Designing a nanobody against a DUF559 domain-containing protein

The target, a DUF559 domain-containing protein from Rathayibacter: MRVALVLAGVSGIEANVEIFHAGAFLGRVDLCIPSVRVIVEYHGDYHRVERDRWRRDRARIGRLRAAGYVVIELTGDDLADLPSVVAQVHAAIRR

The starting binder, a nanobody: QVQLQESGGGLVQAGGSLRVSCAASGRPSFVILMAWFRQAPGKEREFLAAMFGGGRAYYGDSVRGRFTISRDYAKNSVDLQLDGLRPEDTAVYYCAALVVELDDDSPDFKLYWGQGTQVTVSS

In silico complex, binder last:
């Protein structure tokens, strides 16, 4: 599913998609851009999630990163400071 | 490059409504999210609302229940409906887009801003 502002010629965006690597299920993610191996996850009010849910999320994210995906995690605080998000992503991609 | 153009601002009486729109144009890009901010003179820029790539909407606490973000697929725009306006809502309203662009098969994350549209609420 695309955002309304996706410009002409952009494709390969998948929403609410299951990710597999070498036949193993790694997790379901909010958005995936397979051509550049980017995953975007929005975590709403994460400070109120249960400990078990938090642990499962960390393990899932860890598996996705180990499979070579750049995983961008956005929280409500990140939405207020988008330039900081961009800077963090640039630093992660350079590695 | 991506260009963002806001429209729909103006002068309105307290209690009134306005709809501001943000249209995107330019190079093909994958839009991760579109967001609305505002900034009044002498204040820091304030987050209002965002539309995430899958259609999910998020709102800042100060405007929850009064402002509504939505997509207009026909106009390729993200709109913010401003209801129950108060003089303290007077500000320049800015659109931002966080996008992914491919430069030589490498992803690059960029943040674009519009020029802003003035909303003035009279008492």
């Amino acid at each position: 599913m695309r955002v309304a502002l996706v410009l002409a010629g952009v494709s390969g965006i998948e929403a609410n998609v299951e990710i597999f690597h070498a036949g193993a299920f790694l997790g379901r993610v909010d958005l995936c851009i397979p051509s550049v191996r980017v995953i975007v996850e929005y975590h709403g009010d994460y400070h109120r999630v249960e400990r078990d849910r938090w642990r499962r999320d960390r393990a899932r994210i860890g598996r996705l990163r180990a499979a070579g995906y750049v995983v961008i995690e956005l929280t409500g605080d990140d939405l207020a400071d988008l330039p900081s998000v961009v800077a963090q992503v640039h630093a992660a991609i350079r590695r | 490059q991506v260009q963002l153009q806001e429209s729909g601002g103006g002068l309105v009486q307290a209690g009134g409504s306005l709809r501001v729109s943000c249209a995107a144009s330019g190079r093909p890009s994958f839009v991760i999210l579109m967001a609305w901010f505002r900034q009044a003179p002498g204040k820091e820029r304030e987050f209002l609302a965002a539309m995430f790539g899958g259609g999910r909407a998020y709102y800042g606490d100060s405007v929850r229940g009064r402002f509504t973000i939505s997509r207009d697929y026909a106009k390729n725009s993200v709109d913010l409906q401003l209801d129950g306006l108060r003089p303290e809502d007077t500000a320049v309203y800015y659109c931002a887009a966080l996008v992914v662009e491919l430069d030589d098969d490498s992803p690059d994350f960029k943040l674009y801003w519009g020029q802003g549209t003035q909303v003035t609420v009279s008492s």

The site is largely hydrophobic. The target's strands present Leu31, Ile33, Val38, Val40 and Tyr42, its helices supply Leu79, Leu82, Val89, His90 and Ile93, and a loop carries the acidic Asp30. The nanobody meets this surface with all three CDR loops and some framework. Numbering runs sequentially along each chain, without an antibody scheme, and all substitutions are in the binder. Every structure and binding outcome here is computed, not measured.

Round 1. The starting design is the current lead. In CDR2, Arg56 forms a salt bridge with the target's Asp30, and Tyr58 rests on its Tyr42 and Leu79. Which way does predicted affinity move with R56Q/Y58F? Result: Nowhere much, so the lead stays. Gln56 gives up the salt bridge and only grazes target Tyr42, while Phe58 lies against target Asp45, Gly76 and Leu79. Either the bridge matters little here or the new packing offsets its loss.

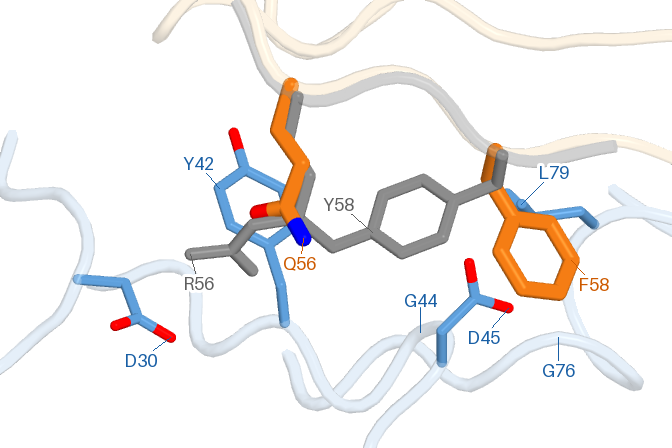
R56Q/Y58F near target Asp30, Tyr42 and Leu79, with old side chains gray, new ones orange and target residues blue. These views use one predicted model apiece and draw its polar contacts as dashes; the description keeps to bonds found in a majority of the models.

Round 2. In CDR3, Ser106 has no steady partner, and Pro107 just brushes the target's Val36 and Ile93. True or false: S106A/P107L is predicted to bind less tightly than the current lead. Result: False; modelled binding is tighter, and this becomes the lead. The pose shifts and Leu107 settles on target Val36 and Val38, while Ala106 finds no regular contact. Leucine's longer reach into a hydrophobic patch is a plausible cause, though neither substitution is tested alone.

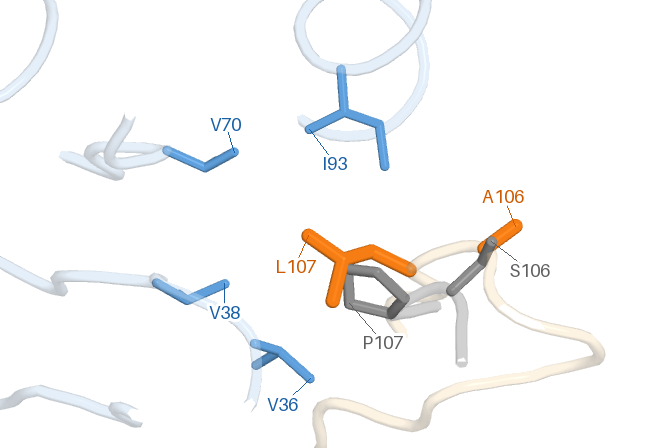
S106A/P107L with target Val36, Val38 and Ile93.

Round 3. In CDR2, Gly53 skims the target's Ala8 and Leu31, and Tyr58 covers its Tyr42, Gly76 and Leu79. In CDR3, Asp108 hydrogen-bonds to target His90, while Phe109 sits among target Val38, Ile72, Val89 and Ile93, with a backbone hydrogen bond to His90. What happens to predicted binding with G53L/Y58H/D108S/F109A? Result: It improves, and all four are carried forward. Leu53 meets target Leu31, His58 keeps Gly76 and Leu79, Ser108 bonds to Arg94, and Ala109 retains Val89 and the His90 bond. The binder also repositions, bringing its Leu33 and Leu98 onto target Leu82 and Val85. Removing a bulky ring may allow this seating, but the credit cannot be divided.

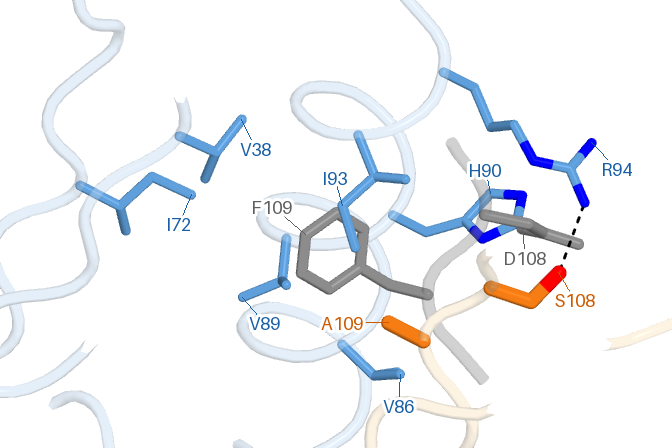
D108S/F109A with target Val89, His90, Ile93 and Arg94.

Round 4. The binder's Leu53 now touches target Leu31, and Leu98 in CDR3 lies on target Val85 and Val86. Does L53T/L98Q move predicted affinity up or down? Result: Down, and the pair is dropped. Thr53 still reaches target Leu31, but Gln98 keeps only Val86. Both replacements are more polar, and probably make poorer partners for these hydrocarbon side chains.

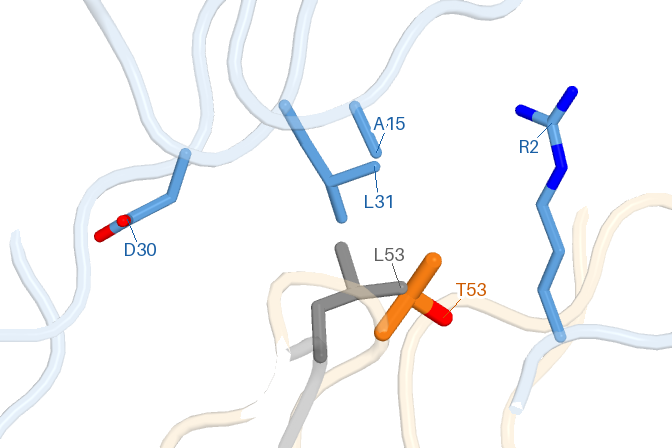
L53T beside target Asp30 and Leu31.

Round 5. Phe30 in CDR1 leans on the target's Ile13 and Leu31, and Val100 in CDR3 on its Ile13 and Ile93. True or false: F30Y/V100S has lower predicted affinity than the current lead. Result: True, much lower, so the lead stands. Tyr30 trades target Leu31 for Gly12, and Ser100 hardly reaches either isoleucine. The binder's Ser108 also loses its bond to target Arg94. Bringing two hydroxyl groups to a greasy surface, while shrinking position 100, likely costs packing.

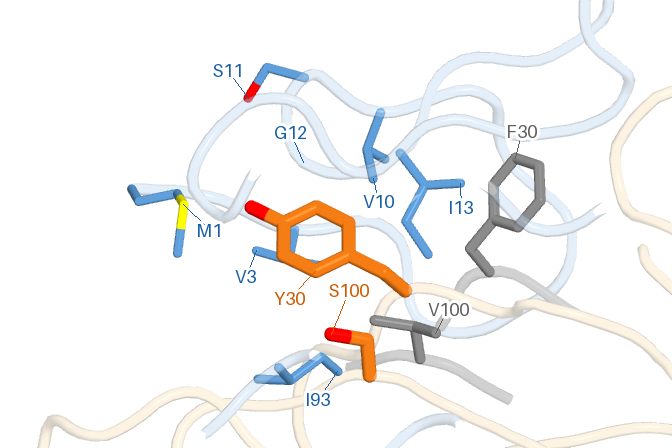
F30Y/V100S with target Gly12, Ile13 and Ile93.

Round 6. Leu33 in CDR1 contacts target Leu82, and Gly54 in CDR2 has no steady partner. The binder's Leu98 covers target Val85 and Val86, and Ser108 bonds to target Arg94. What becomes of predicted binding with L33K/G54L/L98N/S108G? Result: It gets far weaker, and none is kept. No reliable pose emerges, so new contacts cannot be read. Replacing two leucines that face hydrophobic helix residues with a charge and an amide is a reasonable suspect.

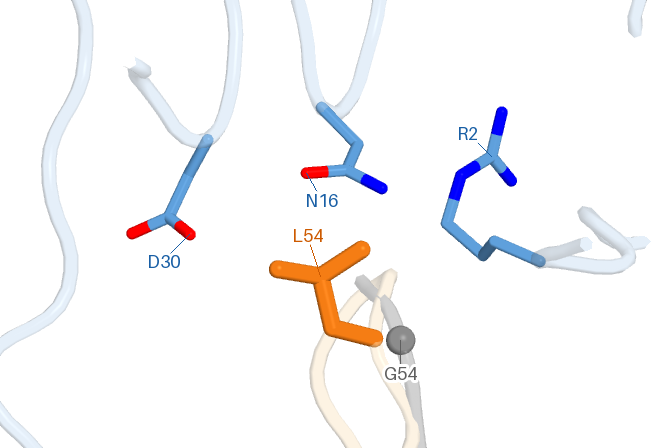
G54L, laid onto the earlier design's pose, near target Asn16 and Asp30.

Round 7. Again the binder's Leu98 starts on target Val85 and Val86, with Ser108 bonded to target Arg94. Where does predicted affinity go with L98R/S108G? Result: Sharply downward, with no dependable pose, and the lead holds. Arginine would press a charge against two valines, and glycine may loosen CDR3. All three variants with a polar or charged residue at 98 lose ground, which suggests a hydrophobic requirement, although each carries other substitutions.

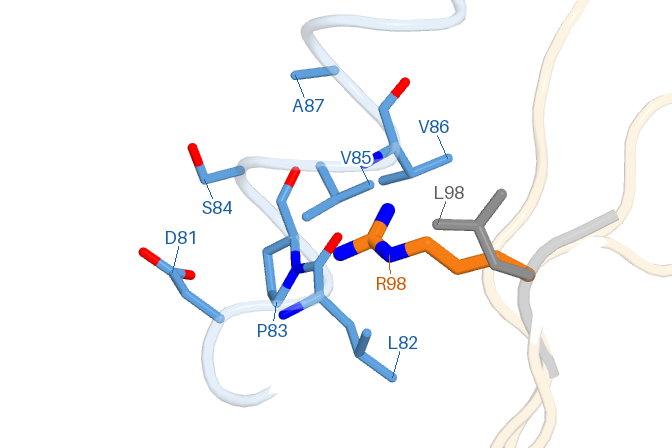
L98R, laid onto the earlier design's pose, near target Val85 and Val86.

Round 8. Neither Gly26 in CDR1 nor Glu101 in CDR3 touches the target consistently. True or false: G26L/E101R binds less tightly than the current lead in the prediction. Result: True, and it is set aside. Leu26 skims target Ala8 and Gly9, and Arg101 has no steady partner. The pose moves, taking the binder's Leu98 off target Val86 and Val100 off target Ile13 and Ile93, but adding packing elsewhere. These contacts do not clearly explain the decline.

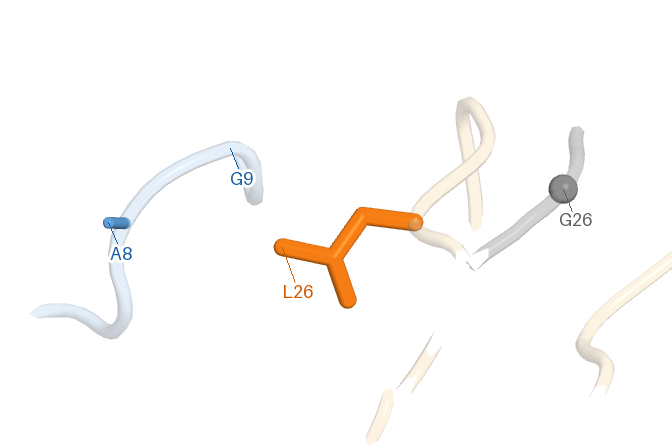
G26L near target Ala8 and Gly9, with the old binder laid onto the new pose.

Round 9. The binder's His58 lies against target Gly76 and Leu79, and Leu111 in CDR3 spans target Leu82, Pro83 and Val86. What happens to predicted binding if we choose H58E/L111A? Result: It weakens greatly, and the lead is unchanged. There is no trustworthy pose to inspect. Glutamate would sit near the target's Asp45 and Asp77, inviting repulsion, while alanine would leave hydrophobic surface uncovered.

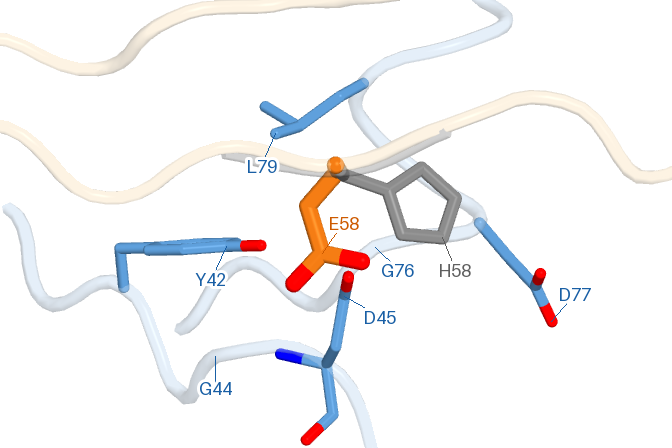
H58E, laid onto the earlier design's pose, near target Asp45, Gly76, Asp77 and Leu79.

Round 10. In CDR2, Phe52 rests on the target's Asp30 and Tyr42. Its neighbour Arg56 pairs with that aspartate, lies along that tyrosine and hydrogen-bonds to its backbone. In which direction does F52L/R56Y take predicted affinity? Result: Downward, so neither is kept. In a shifted pose, Leu52 touches target Leu31 and Tyr42, and Tyr56 keeps the packing on Tyr42 but neither polar link. Those links may matter more now than the salt bridge alone did in round 1.

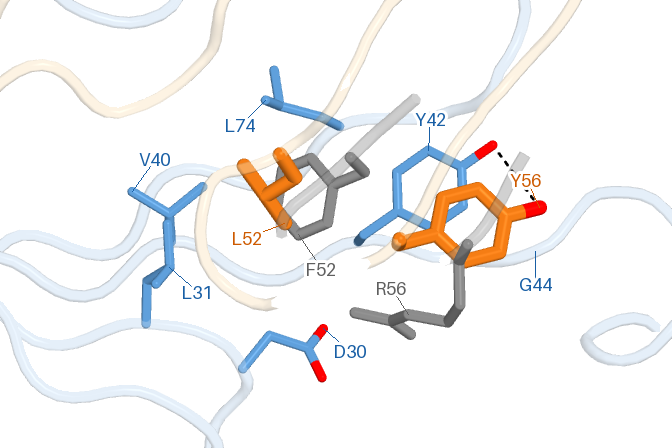
F52L/R56Y with target Asp30, Leu31 and Tyr42.

Round 11. The binder's Phe52 still sits on target Asp30 and Tyr42, and Gly54 lacks a regular partner. True or false: F52V/G54S is expected to bind less tightly than the current lead. Result: False; predicted binding strengthens, making this the new lead. Val52 fits against target Leu31, Tyr42 and Leu79. Ser54 hydrogen-bonds to target Asp30, makes a backbone hydrogen bond with Asn16 and touches Leu31. Since shrinking 52 to leucine brought no gain alongside R56Y, the new polar links are an attractive explanation, though an unproven one.

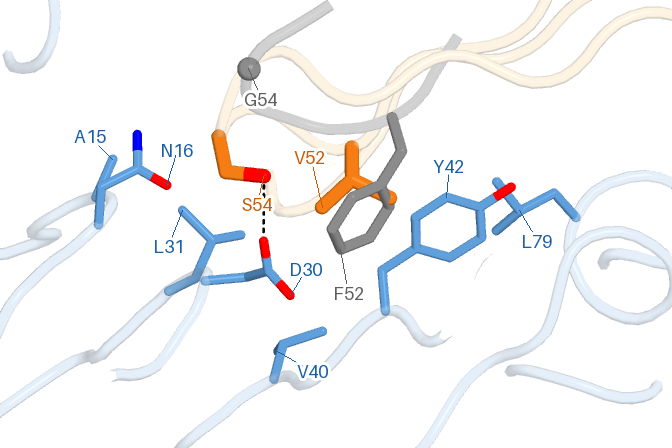
F52V/G54S with target Asn16, Asp30, Leu31, Tyr42 and Leu79.

Round 12. The binder's Ser54 bonds to target Asn16 and Asp30. His58 now bonds to the backbone of target Gly76 and also touches Leu79. How does predicted binding respond to S54I/H58K? Result: It becomes much weaker, and the lead stays. The pose shifts, with Ile54 against target Ala15, Asp30 and Leu31, and Lys58 against Gly76 and Leu79. Both still pack, yet their hydrogen bonds are gone, which probably accounts for the drop.

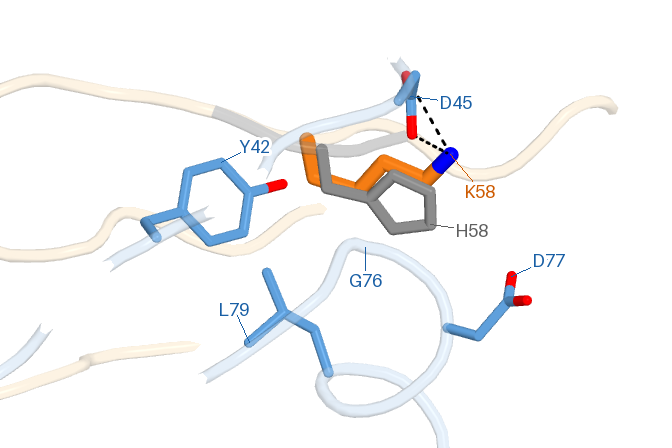
H58K with target Tyr42, Gly76 and Leu79.

Round 13. Pro28 in CDR1 grazes target Gly9, and the binder's Val100 now rests on target Ile33. Which way does P28I/V100I send predicted affinity? Result: It stays about level, and the lead is retained. Ile28 only brushes target Leu5, while Ile100 keeps Ile33 and adds Val89. There seems to be room for another carbon at 100, without a clear reward for filling it.

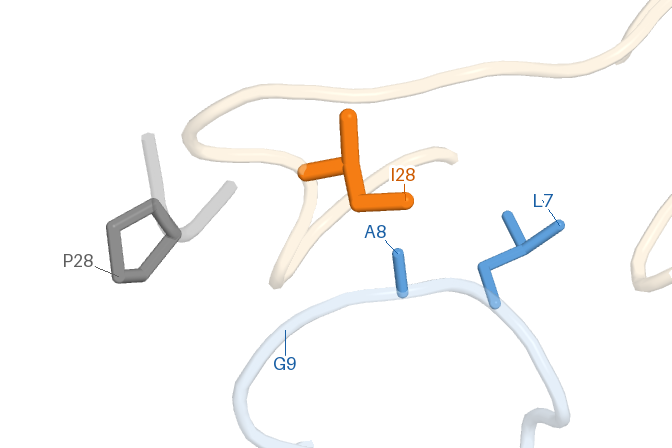
P28I near target Leu7, Ala8 and Gly9, with the old binder laid onto the new pose.

Round 14. The binder's Ser54 links to target Asn16 and Asp30, and Leu107 lies on target Val36 and Ile93. True or false: S54N/L107M has weaker predicted binding than the current lead. Result: False; the two are roughly equal, so the lead stays. Asn54 hydrogen-bonds to both of serine's partners, and Met107 covers target Val36, Val38 and Ile93. Each replacement preserves the old chemistry, which is probably why little changes.

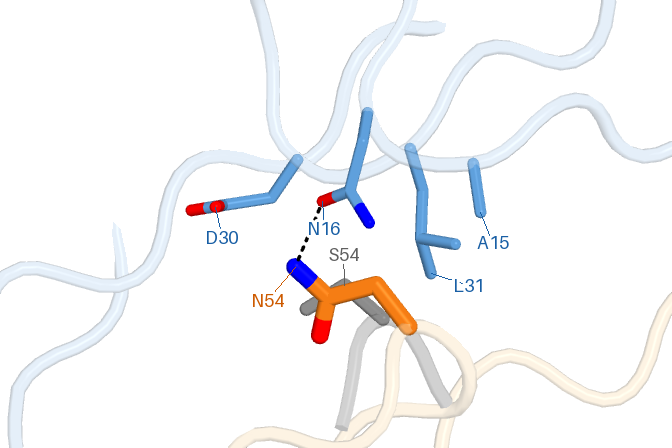
S54N with target Asn16, Asp30 and Leu31.

Round 15. Ser29 in CDR1 has no steady contact, while the binder's His58 bonds to target Gly76 and rests on Leu79. What does S29I/H58E do to predicted binding? Result: It falls steeply, no credible pose appears, and the pair is discarded. Glu58 has now accompanied a large loss with two different companions. That points to an acid being unwelcome near the target's aspartates, although Ile29 could contribute.

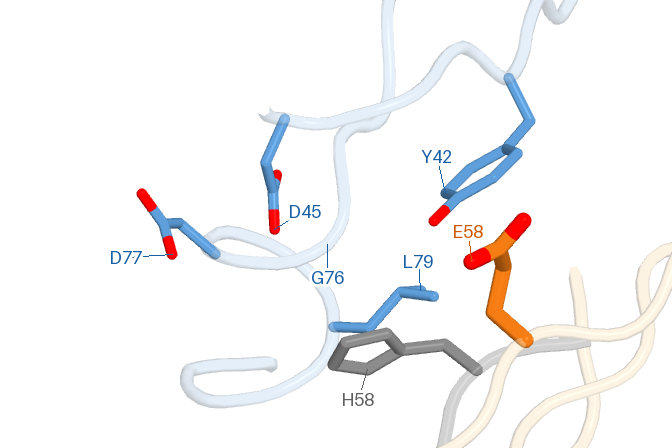
H58E with target Asp45, Gly76, Asp77 and Leu79.

Round 16. The binder's Ser29 is without a regular partner, and Ser108 now only skims target His90 and Ile93. Where does S29N/S108D move predicted affinity? Result: Essentially nowhere, and the lead holds. Asn29 grazes target Ser11, and Asp108 restores the starting design's hydrogen bond to target His90. That bond appears optional, perhaps because water competes for it.

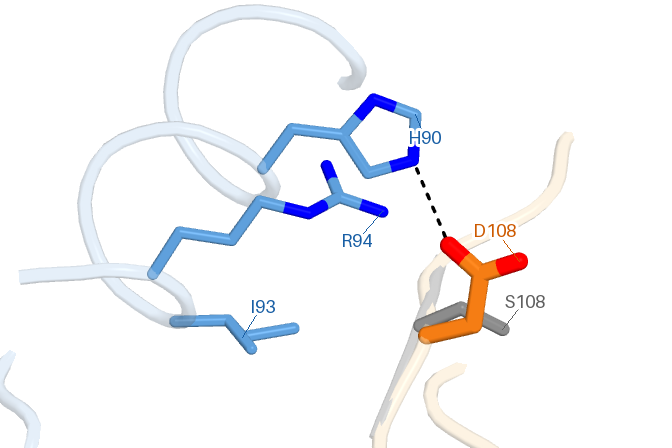
S108D with target His90, Ile93 and Arg94.

Round 17. In CDR1, Pro28 brushes target Gly9, and Val31 brushes target Leu7, Ala8 and Ile13. In CDR3, Ala109 touches target Val86 and Val89 with a backbone bond to His90, and Leu111 covers target Leu82 and Pro83. True or false: P28I/V31I/A109L/L111D is predicted to bind less tightly than the current lead. Result: True, by a wide margin, so none is kept. Ile28 has no steady contact, Ile31 reaches target Leu5 and Leu7, and Leu109 keeps alanine's contacts. Asp111 leaves target Leu82 and puts a charge against Pro83 and Val86, a likely penalty. The binder's distant Ser54 also loses both hydrogen bonds.

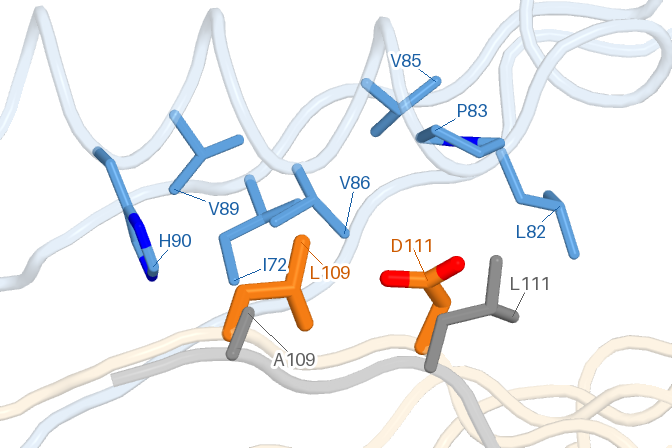
A109L/L111D with target Leu82, Pro83, Val86, Val89 and His90.

Round 18. The binder's Val100 sits on target Ile33, and Leu111 on target Leu82 and Pro83. What happens to predicted binding with V100I/L111T? Result: It is roughly unchanged, and the lead stays. Ile100 again adds target Val89, while Thr111 holds Leu82 but gives up Pro83. Threonine's methyl group may preserve enough packing here, or Ile100 may offset a small loss.

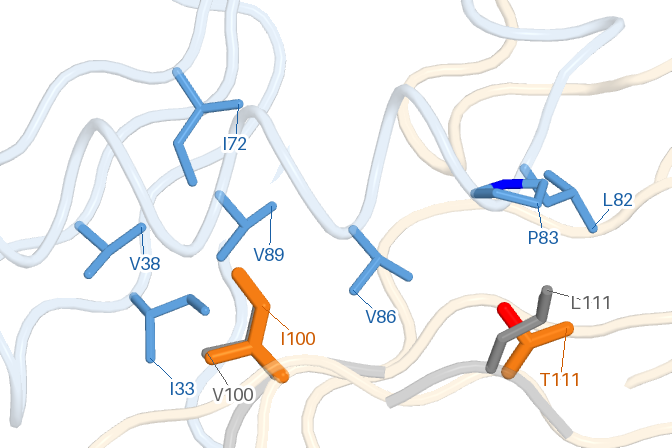
V100I/L111T with target Ile33, Leu82, Pro83 and Val89.

The best design overall is the lead from round 11, carrying F52V/G53L/G54S/Y58H/S106A/P107L/D108S/F109A. It is predicted to bind far better than the start, with moderate confidence in the modelled interface.

Its sequence: QVQLQESGGGLVQAGGSLRVSCAASGRPSFVILMAWFRQAPGKEREFLAAMVLSGRAHYGDSVRGRFTISRDYAKNSVDLQLDGLRPEDTAVYYCAALVVELDDDALSAKLYWGQGTQVTVSS

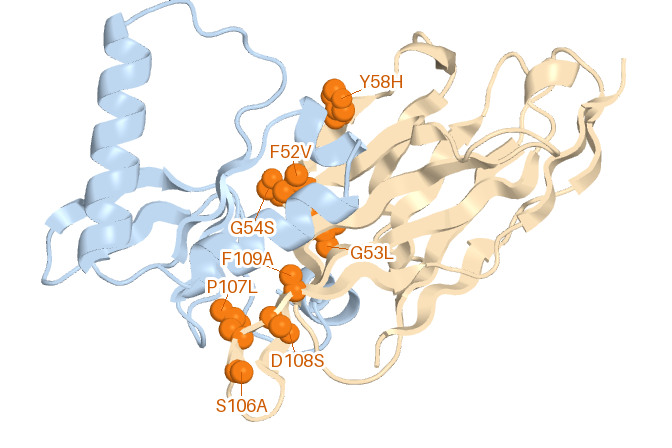
The whole final complex, with the target pale blue, the binder pale orange and side chains that differ from the start as orange spheres.

What, then, does this target want? The predictions favor broad hydrophobic coverage, though substitutions always came in groups, so each preference is an inference. In CDR3, that means leucine at 98 against target Val85 and Val86, valine or isoleucine at 100 against Ile33, and leucine or methionine at 107 against Val36 and Ile93. Alanine suffices at 109, whose backbone bonds to target His90, and leucine or threonine at 111 covers target Leu82. The binder's Phe30 and Ile32 cover target Ile13, Leu31, Ile33 and Val40, while framework Phe37 and Phe47 meet target Leu79, Ala80 and Leu82.

In CDR2, the predictions favor compact packing with well-placed polar groups: valine at 52 by target Tyr42, serine or asparagine at 54 for Asn16 and Asp30, arginine at 56 for Asp30 and the Tyr42 backbone, and histidine at 58 for Gly76. They disfavor polar or charged residues at 98, serine at 100 together with tyrosine at 30, bulky hydrophobes at 54, charge at 58 (especially glutamate), and alanine or aspartate at 111.